Target, PepSY domain-containing protein from a Chloroflexota bacterium: MLTVDEARNVAEVFLQDKYYNSKIHFLNNRLITRNNAQIYELHGAMNMRSHGVFDRFIIDKAANKYLFRIEIDAKEGYVVNYELT
Starting binder, an antibody Fv with heavy and light variable chains: VH: EVQLVESGAEVKKPGSSVKVSCKASGGLSKSYIITWVRQAPGQGLEWVGGFIPLFGRPNYAQKFQGRVTITADESTSTAYMELTSLTSEDTAVYYCARVKVYSIRALDPWGQGTLVTVSS VL: DIQLTQSPSSLSASVGDRVTITCQASQDISSRLNWYQQKPGKAPNLLIYDASSLHTGVPSRFRGSGSGTDFTFTISSLQPEDIATYYCQQGSNYRFTFGQGTRLEIK

Co-folded model of the target and the binder:
Amino acid sequence: MLTVDEARNVAEVFLQDKYYNSKIHFLNNRLITRNNAQIYELHGAMNMRSHGVFDRFIIDKAANKYLFRIEIDAKEGYVVNYELT
Amino acid sequence: EVQLVESGAEVKKPGSSVKVSCKASGGLSKSYIITWVRQAPGQGLEWVGGFIPLFGRPNYAQKFQGRVTITADESTSTAYMELTSLTSEDTAVYYCARVKVYSIRALDPWGQGTLVTVSS
Amino acid sequence: DIQLTQSPSSLSASVGDRVTITCQASQDISSRLNWYQQKPGKAPNLLIYDASSLHTGVPSRFRGSGSGTDFTFTISSLQPEDIATYYCQQGSNYRFTFGQGTRLEIK
Repeated sequence: MLTVDEARNVAEVFLQDKYYNSKIHFLNNRLITRNNAQIYELHGAMNMRSHGVFDRFIIDKAANKYLFRIEIDAKEGYVVNYELT
Repeated sequence: EVQLVESGAEVKKPGSSVKVSCKASGGLSKSYIITWVRQAPGQGLEWVGGFIPLFGRPNYAQKFQGRVTITADESTSTAYMELTSLTSEDTAVYYCARVKVYSIRALDPWGQGTLVTVSS
Repeated sequence: DIQLTQSPSSLSASVGDRVTITCQASQDISSRLNWYQQKPGKAPNLLIYDASSLHTGVPSRFRGSGSGTDFTFTISSLQPEDIATYYCQQGSNYRFTFGQGTRLEIK
């Protein structure tokens, strides 16, 4: 079974693979049971950078901030589901 | 497109060691595992082991425990498999393959394979 | 470790035939079984992942089904280029195992 730190690591790399140049901050977690499987439910915040391109410049824009909920199978370590708000 | 390129074929004496390399053209990422599978002539596929960069630990098939060491070097984008105390039964093609740490454990892509021949 | 047993070990069939290969796991692996095709002198290629999902670029005549311990791989209409050895594979707990393989030949 994964530790909670291992589950956070899996969630972080998954979100970073889907959302380029994102910064991940975990806020809380719990271990739940669904369909006889144990799942880490992880909550946190994700900051994404976006930038606009002018004719001669690339300018960093203010980061977009999202809240996330992600479910990691506690035994197998795969992502079961995730949501952004 | 990611490619896995393995080191060249090797001929070894019984009792010696071999170290096979596997370079990932798109780089090594903590989200990927490089795992190793071998195939003796005319035989099926046999898992040897892998290294899980995200957890910083290897995972070896029991048959190879104590004889195999699998490592990865992110700076060179290269994974290595070293097998010691070789016998003729270790003659095989050694494949590396890529697996995502957070998804269904399918192996894609595979390296081209490294033939290791162990003979007197 | 989880053992996978394929049946049959070898199979001869004619072009156009329906081909069926089975894989049995020693433990419940849910749907987490993958299928590969290997041609002589080549590395295996992923065909089907998660029991039934077709990998990108794989012809629709290849199909997979099953869950738990019993899995089936089917070629609906055998083509000459489908001559190969086929393997099932699972990766529970980051520990991988393969079926012994099924060698498919044309009659």

Residues were numbered sequentially along each chain shown. All structures and binding outcomes described here were computed, and none should be read as an experimental finding.

The site combined a helical face of the target (Glu6, Asn9, Val10, Val13, Phe14, Asp17) with loop residues Leu2, Lys75, Glu76, Gly77, Tyr78 and Val79. It therefore offered a greasy strip flanked by acidic side chains. In the starting model, heavy-chain Leu54 and Phe55 covered the strip around Val10, while heavy-chain Arg57 formed a salt bridge with the target's Glu6. Heavy-chain Tyr102 packed on Val13, Phe14 and Asp17, hydrogen-bonded to Asp17 and paired backbone to backbone with Val79. Heavy-chain Ser31 touched Val13 and hydrogen-bonded to Asp17. Around the loop, heavy-chain Arg105 and light-chain Ser92 and Asn93 bonded to Glu76, and light-chain Arg32 met Tyr78. This design was the first template; each later round was compared with the best design so far.

The first round combined heavy-chain p.Ser31Tyr and p.Tyr102Phe with light-chain p.Tyr94Phe. Predicted affinity for the target after these edits was much reduced, and the template stayed. Ser31 and Tyr102 had both hydrogen-bonded to the target's Asp17, whereas light-chain Tyr94 had only grazed Glu76 and Gly77. The new complex could not be placed reliably, so its contacts were unknown. Phenylalanine has no hydroxyl, so a lost polar contact at 102 may have contributed, but the three edits were not separated.

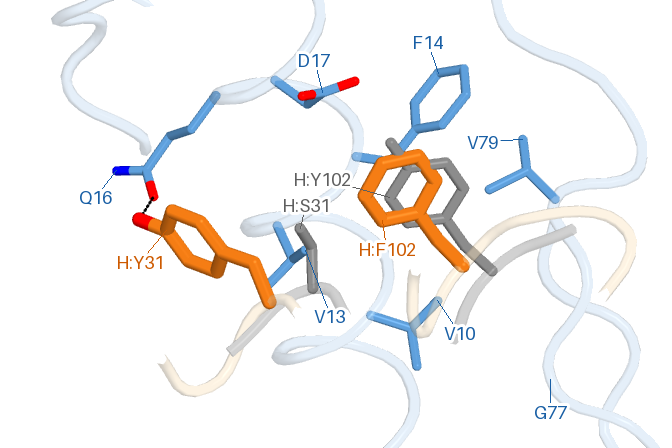
Heavy-chain p.Tyr102Phe and p.Ser31Tyr, with old side chains in gray, new ones in orange, and the target's Val10, Val13, Phe14, Gln16, Asp17, Gly77 and Val79 in blue. Each close-up shows one of several predicted models, with close polar atoms joined by dashes; the text follows the consensus of the predictions, so the two can differ.

The second round paired heavy-chain p.Ser31Ala with light-chain p.Arg32Phe. With both edits, the binder was predicted to hold on to the target more loosely than the template did, and it was not carried forward. Ala31 still packed on Val13 and now Asp17, but the hydrogen bond to Asp17 was gone. Phe32 kept its packing on Tyr78 and added Glu76. Elsewhere, Arg57 lost its salt bridge with Glu6 and Phe55 lost Leu2 and Val10, while heavy-chain Tyr32 and Arg105 gained polar contacts with Asp17 and Glu76. The lost contacts plausibly outweighed the gains.

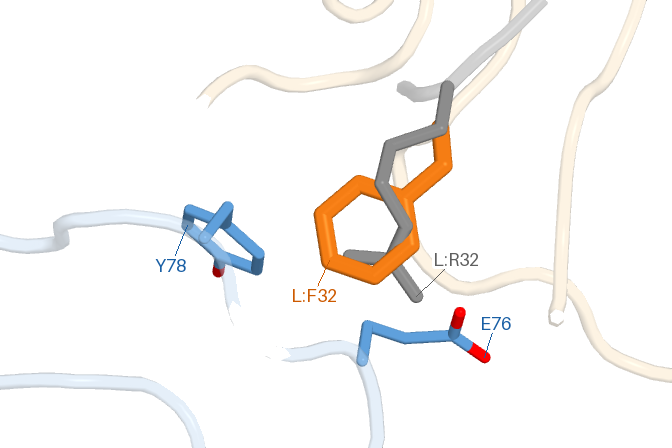
Light-chain p.Arg32Phe beside the target's Glu76 and Tyr78.

The third round joined heavy-chain p.Tyr102Asn to light-chain p.Ser92Gly. Introducing the pair into the binder was predicted to lower its affinity for the target by a large margin, so the template was kept. Tyr102 had supplied aromatic packing as well as hydrogen bonds, and Ser92 had hydrogen-bonded to Glu76. No dependable pose emerged for the variant. Asparagine is smaller and not aromatic, which probably suited the greasy pocket poorly, although the glycine edit may have shared the blame.

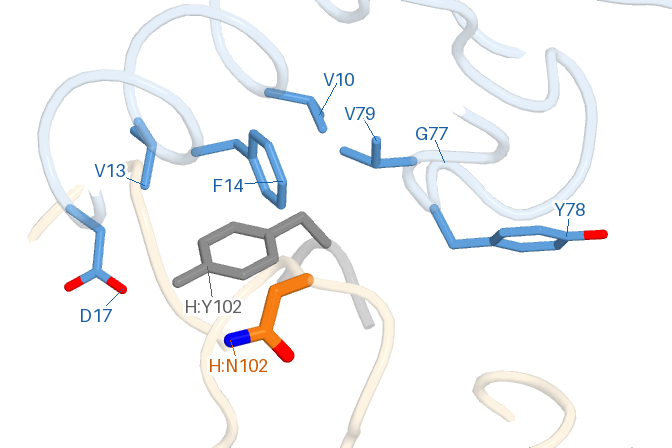
Heavy-chain p.Tyr102Asn near the target's Val10, Val13, Phe14, Asp17, Gly77, Tyr78 and Val79.

The fourth round brought together three heavy-chain edits, p.Leu54Trp, p.Phe55Leu and p.Arg105Pro. Predicted affinity for the target after these edits was far lower, and the template did not change. Leu54 had packed on Asn9, Val10 and Val13, and Phe55 on Leu2, Glu6 and Val10, while the Arg105 side chain had hydrogen-bonded to the backbone of Glu76. The variant's own contacts could not be trusted. Proline cannot replace arginine's charged, hydrogen-bonding side chain, a likely but unisolated cost.

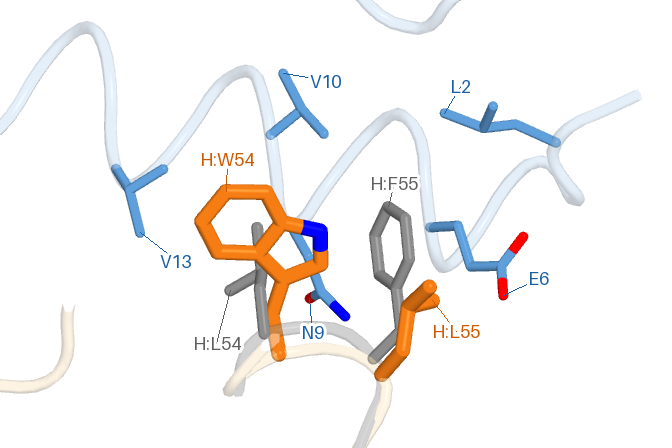
Heavy-chain p.Leu54Trp and p.Phe55Leu laid onto the template's pose, with the target's Leu2, Glu6, Asn9, Val10 and Val13.

The fifth round combined heavy-chain p.Leu54Ile with light-chain p.Arg32Ser and p.Asn93Tyr. After these edits, the binder was predicted to hold on to the target more loosely than the template did, and it was set aside. Ile54 kept all of Leu54's packing and gained a backbone hydrogen bond to Asn9. Tyr93 kept its backbone hydrogen bond to Glu76 and added packing on Leu2. Ser32, however, made no lasting contact where Arg32 had packed on and hydrogen-bonded to Tyr78. The shorter side chain's lost reach was the clearest deficit, though not a proven cause.

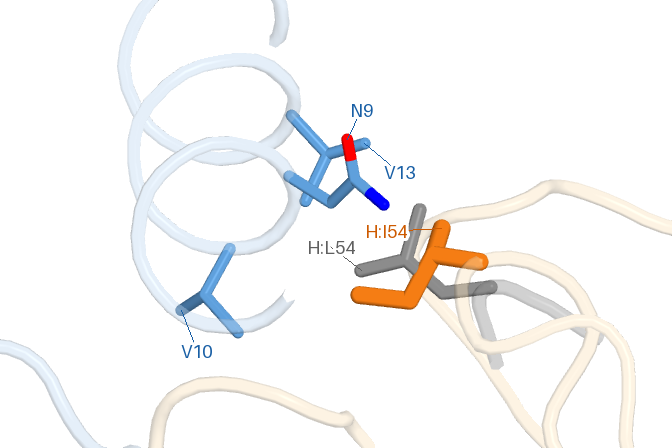
Heavy-chain p.Leu54Ile against the target's Asn9, Val10 and Val13.

The sixth round combined heavy-chain p.Pro53Leu with light-chain p.Ser31Asn and p.Asn93Phe. Introducing this set into the binder was predicted to raise its affinity for the target, and the variant became the new template. Positions 53 and 31 had no lasting target contact before or after. Phe93 kept the backbone hydrogen bond to Glu76 and gained packing on Lys75 and Glu76; Tyr94 also packed on Glu76, while Arg32 lost its hydrogen bond to Tyr78. The added aromatic surface at 93 may have helped, but the edits were never tested apart.

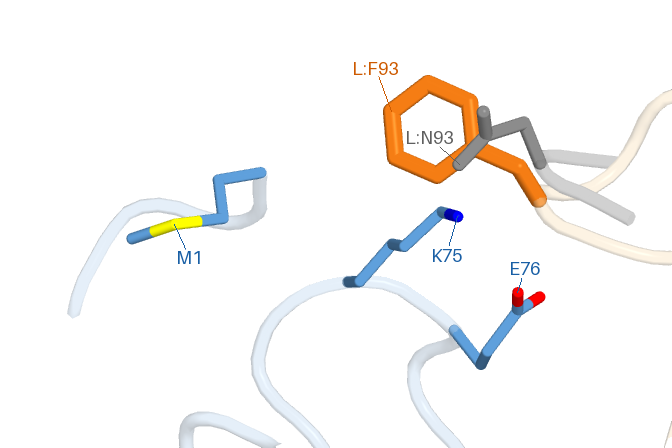
Light-chain p.Asn93Phe near the target's Met1, Lys75 and Glu76.

The seventh round made one edit to this template, heavy-chain p.Ser31Gly. Predicted affinity for the target after p.Ser31Gly was reduced, and the edit was dropped. Ser31 had hydrogen-bonded to Asp17; Gly31 only brushed Val13. Since glycine has no side chain with which to make that bond, its loss probably explained the result.

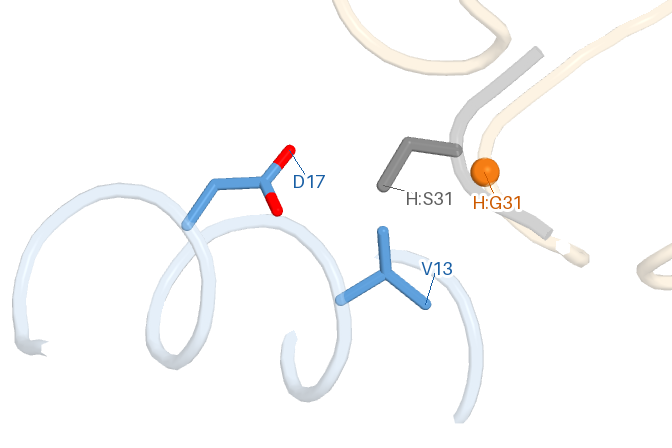
Heavy-chain p.Ser31Gly near the target's Val13 and Asp17.

The eighth round paired two light-chain edits, p.Arg32Ile and p.Tyr94Phe. With both in place, the binder was predicted to hold on to the target more loosely than the template did, so the template remained. Ile32 still packed on Tyr78, but Phe94 moved its packing from Glu76 to Leu2. Heavy-chain Phe55 lost Leu2, and Arg105 exchanged packing on Tyr78 for a salt bridge with Glu76. The loss of Arg32's positive charge beside an acidic loop may have mattered, but the contacts did not settle it.

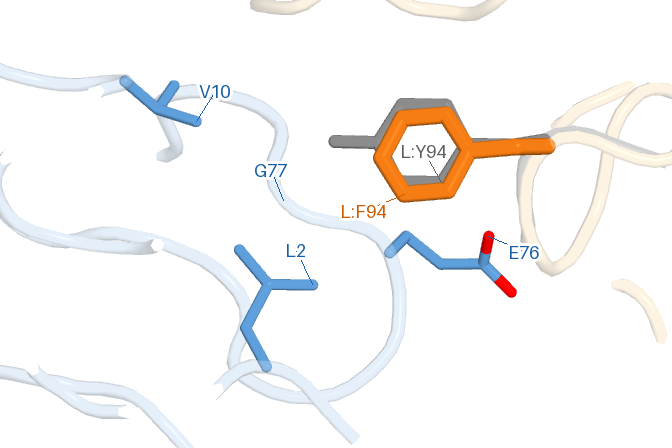
Light-chain p.Tyr94Phe with the target's Leu2, Val10, Glu76 and Gly77.

The ninth round combined heavy-chain p.Tyr102Val with light-chain p.Arg32Tyr and p.Phe93Tyr. Introducing these edits was predicted to lower affinity for the target greatly, and none was kept. Before them, Tyr102 joined packing to hydrogen bonding, Arg32 packed on Tyr78, and Phe93 covered Lys75 and Glu76. Afterward the modelled arrangement was too uncertain to interpret. Valine lacks both the ring and the hydroxyl of tyrosine, a plausible contributor among three changes.

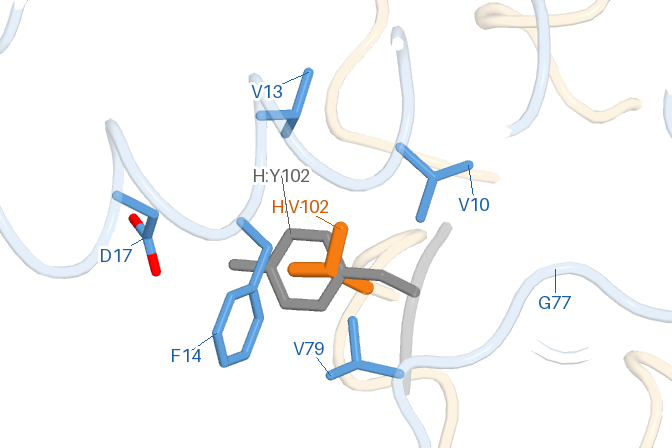
Heavy-chain p.Tyr102Val near the target's Val10, Val13, Phe14, Asp17, Gly77 and Val79.

The tenth round made a single edit, light-chain p.Ser92Asp. Predicted affinity for the target after p.Ser92Asp was much reduced, and the template stood. Ser92 had made only slight contact with Glu76 and Tyr78. Asp92 packed on Glu76, placing two negative charges close together, and a new salt bridge from heavy-chain Arg105 to Glu76 did not rescue the design. Charge repulsion was the likely reason.

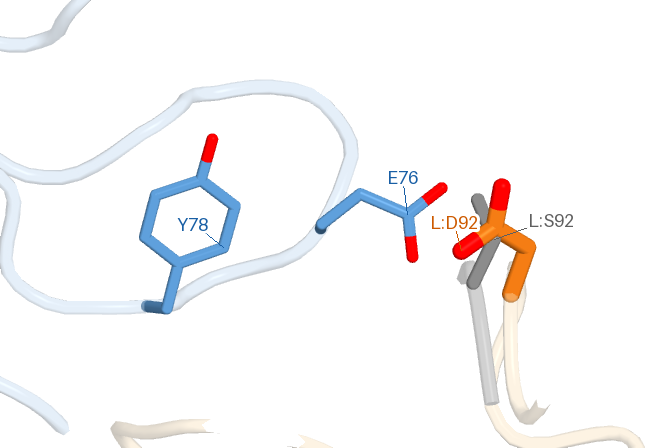
Light-chain p.Ser92Asp beside the target's Glu76 and Tyr78.

The eleventh round paired heavy-chain p.Tyr102Phe with light-chain p.Tyr94Leu. After these edits, the binder was predicted to hold on to the target far more loosely than the template did, and it was rejected. Tyr102 had kept its packing and both hydrogen bonds in the template, and Tyr94 had packed on Glu76. The replacement contacts could not be resolved. Loss of the tyrosine hydroxyl remained a reasonable suspicion, with the leucine edit a second possible cause.

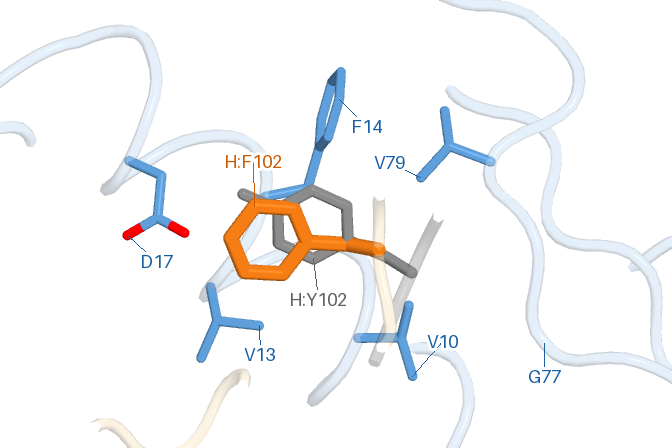
Heavy-chain p.Tyr102Phe laid onto the template's pose, with the target's Val10, Val13, Phe14, Asp17, Gly77 and Val79.

The twelfth round tested heavy-chain p.Phe55Leu alone. Introducing p.Phe55Leu into the binder was predicted to lower its affinity for the target sharply, so Phe55 was retained. Phe55 had packed on Leu2, Glu6 and Val10; Leu55 reached only Glu6. Heavy-chain Leu54 also lost Val13 and light-chain Phe93 lost Lys75, despite a new salt bridge between Arg105 and Glu76. The smaller, non-aromatic side chain probably covered too little of the greasy surface.

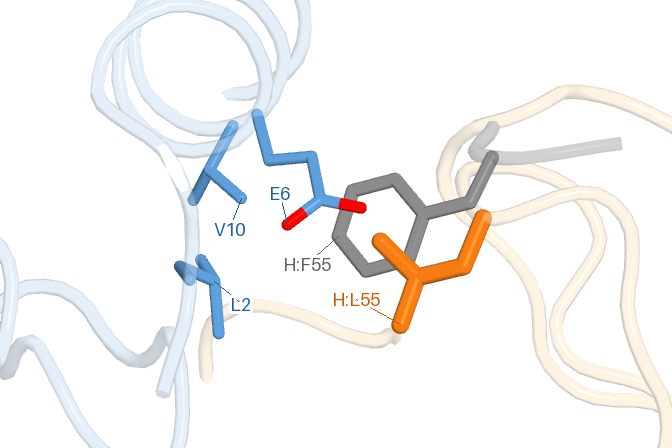
Heavy-chain p.Phe55Leu near the target's Leu2, Glu6 and Val10.

The thirteenth round combined heavy-chain p.Ser31Asp, p.Ser103Lys and p.Arg105Pro. Predicted affinity for the target after these edits was far lower, and the template was unchanged. Ser31 had hydrogen-bonded to Asp17, Ser103 had merely skimmed Tyr78, and Arg105 had hydrogen-bonded to the backbone of Glu76 and packed on Tyr78. The variant's interface was not confidently modelled. An acid facing Asp17 and the loss of Arg105's charge were both unfavorable on simple grounds, but their shares could not be divided.

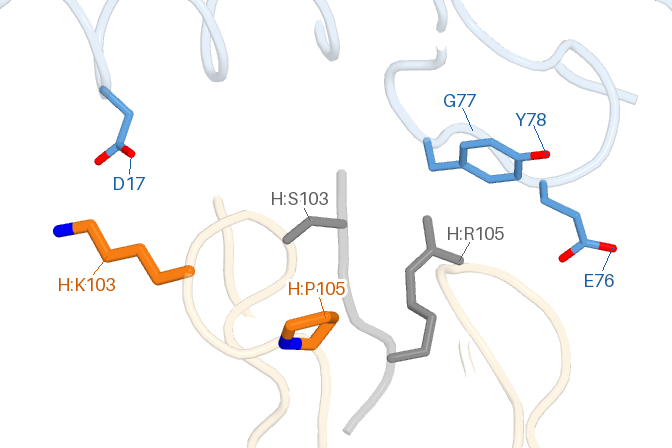
Heavy-chain p.Arg105Pro and p.Ser103Lys near the target's Asp17, Glu76, Gly77 and Tyr78.

The fourteenth round made one edit, heavy-chain p.Val99Ala. With it, the binder was predicted to hold on to the target more tightly than the previous best did, and the variant became the template. Neither Val99 nor Ala99 had a lasting target contact. Arg105 gained a salt bridge with Glu76 and lost its packing on Tyr78, but the same salt bridge had appeared in weaker variants. The contacts therefore did not explain the gain.

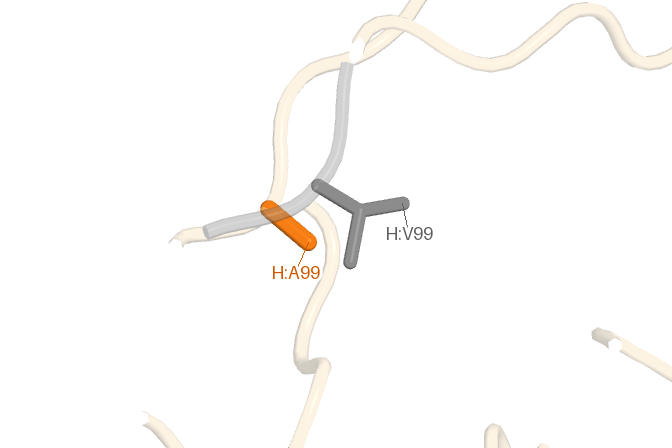
Heavy-chain p.Val99Ala, with no target residue close enough to be drawn.

The fifteenth round paired heavy-chain p.Val101His with p.Tyr102Phe. Introducing the two edits was predicted to lower affinity for the target by a wide margin, and they were discarded. His101 packed on Val10, where Val101 had only lightly met Val13 and Gly77. Phe102 kept its packing on Val13 and Phe14 and added Val10 and Val79, yet the hydrogen bonds to Asp17 and Val79 disappeared. Here, packing without those polar contacts appeared insufficient, though His101 may also have contributed.

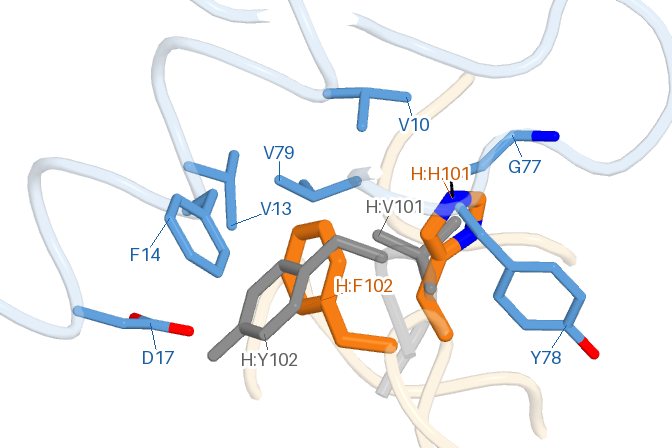
Heavy-chain p.Tyr102Phe and p.Val101His with the target's Val10, Val13, Phe14, Asp17, Gly77, Tyr78 and Val79.

The sixteenth round joined heavy-chain p.Tyr102Phe to light-chain p.Ser92Glu. Predicted affinity for the target after this pair was much reduced, and the template held. Tyr102 had again bonded to Asp17 and Val79, while Ser92 had lain lightly against Glu76. The resulting pose was unreliable. A second acid near Glu76 and a missing hydroxyl at 102 were both plausible liabilities, and neither was isolated.

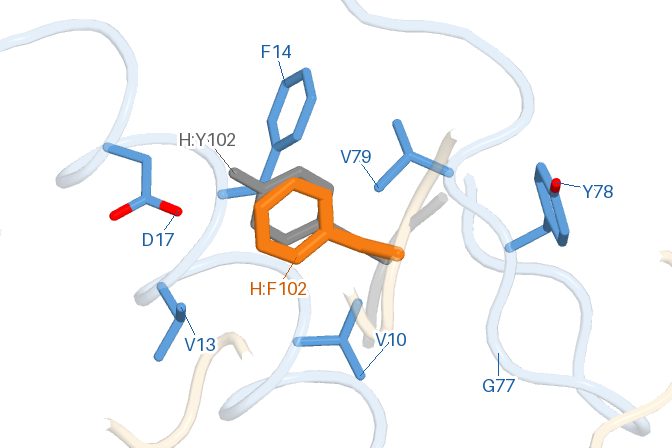
Heavy-chain p.Tyr102Phe near the target's Val10, Val13, Phe14, Asp17, Gly77, Tyr78 and Val79.

The seventeenth round paired heavy-chain p.Ser31Ala with light-chain p.Arg32Leu. After both edits, the binder was predicted to hold on to the target far more loosely than the template did, and it went no further. Ala31 preserved packing on Val13 but lost the hydrogen bond to Asp17. Leu32 preserved packing on Tyr78 but lost the hydrogen bond there, and Ser92 gained one to Glu76. Nonpolar replacements probably could not repay the lost polar contacts.

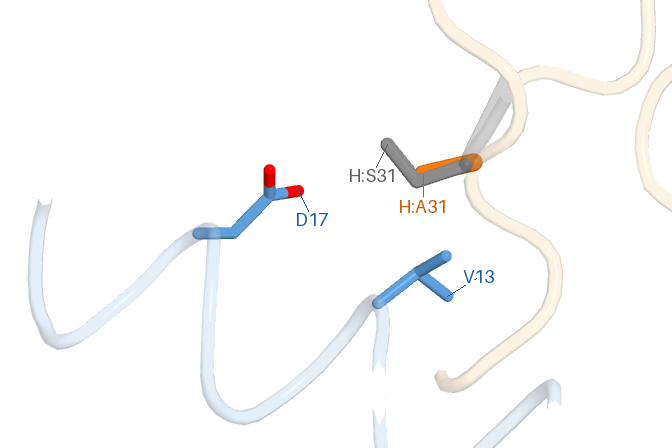
Heavy-chain p.Ser31Ala near the target's Val13 and Asp17.

The eighteenth round combined heavy-chain p.Gly56Arg with light-chain p.Tyr94Arg. Introducing the pair into the binder was predicted to raise its affinity for the target, and both edits were carried forward. Position 56 lacked a lasting target contact before and after. Tyr94 had hydrogen-bonded to the backbone of Glu76, but Arg94 made no steady contact. Phe55 gained Asn9 and Phe93 gained Leu2, while Arg105 lost its salt bridge with Glu76. These mixed changes did not clearly account for the improvement.

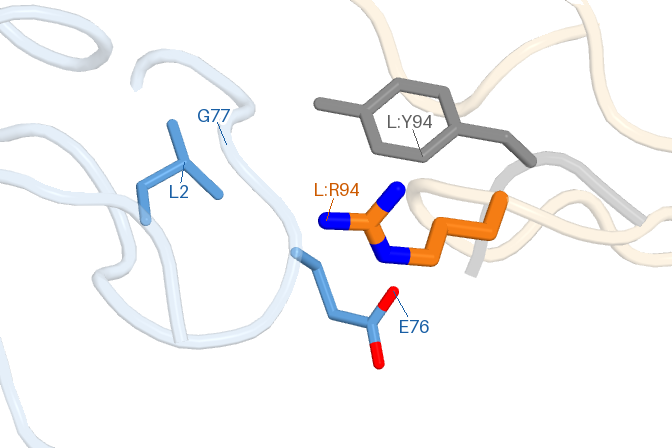
Light-chain p.Tyr94Arg near the target's Leu2, Glu76 and Gly77.

That last variant was the best design overall, with predicted affinity far above that of the starting binder: VH: EVQLVESGAEVKKPGSSVKVSCKASGGLSKSYIITWVRQAPGQGLEWVGGFILLFRRPNYAQKFQGRVTITADESTSTAYMELTSLTSEDTAVYYCARAKVYSIRALDPWGQGTLVTVSS VL: DIQLTQSPSSLSASVGDRVTITCQASQDISNRLNWYQQKPGKAPNLLIYDASSLHTGVPSRFRGSGSGTDFTFTISSLQPEDIATYYCQQGSFRRFTFGQGTRLEIK

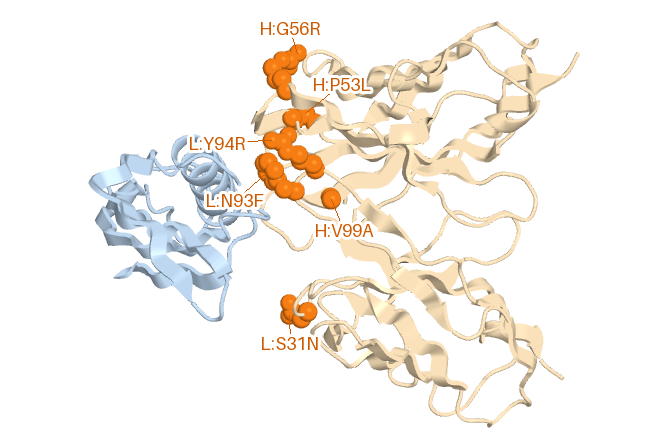
The whole final complex, with the target in pale blue, the binder in pale orange, and side chains that differ from the start as orange spheres.

For this target, the predictions favored a binder that filled the helical strip and also satisfied its polar edges. Heavy-chain Phe55 had the clearest support as a large aromatic residue, since leucine alone was costly. Leu54 packed beside it, but its replacements were tested only in combinations. At heavy-chain 102, tyrosine was favored for joining aromatic packing to hydrogen bonding; every set containing phenylalanine, asparagine or valine there fell far behind, though never as a single edit. At heavy-chain 31, a small polar serine was favored: glycine alone was worse, as were sets containing alanine, tyrosine or aspartate.

Around the target's Glu76 and Tyr78, the predictions favored keeping heavy-chain Arg105 and light-chain Arg32, with the caveat that their replacements always came with other edits. Proline at 105 was best avoided, as was added acid at light-chain 92, where aspartate alone was strongly unfavorable. Phenylalanine at light-chain 93 was a promising aromatic contact, but its own contribution was not isolated. Heavy-chain Arg57 suited the acidic Glu6, although no edit tested it. Finally, the gain from p.Val99Ala showed that positions without direct contact deserved attention, even when the model offered no clear reason.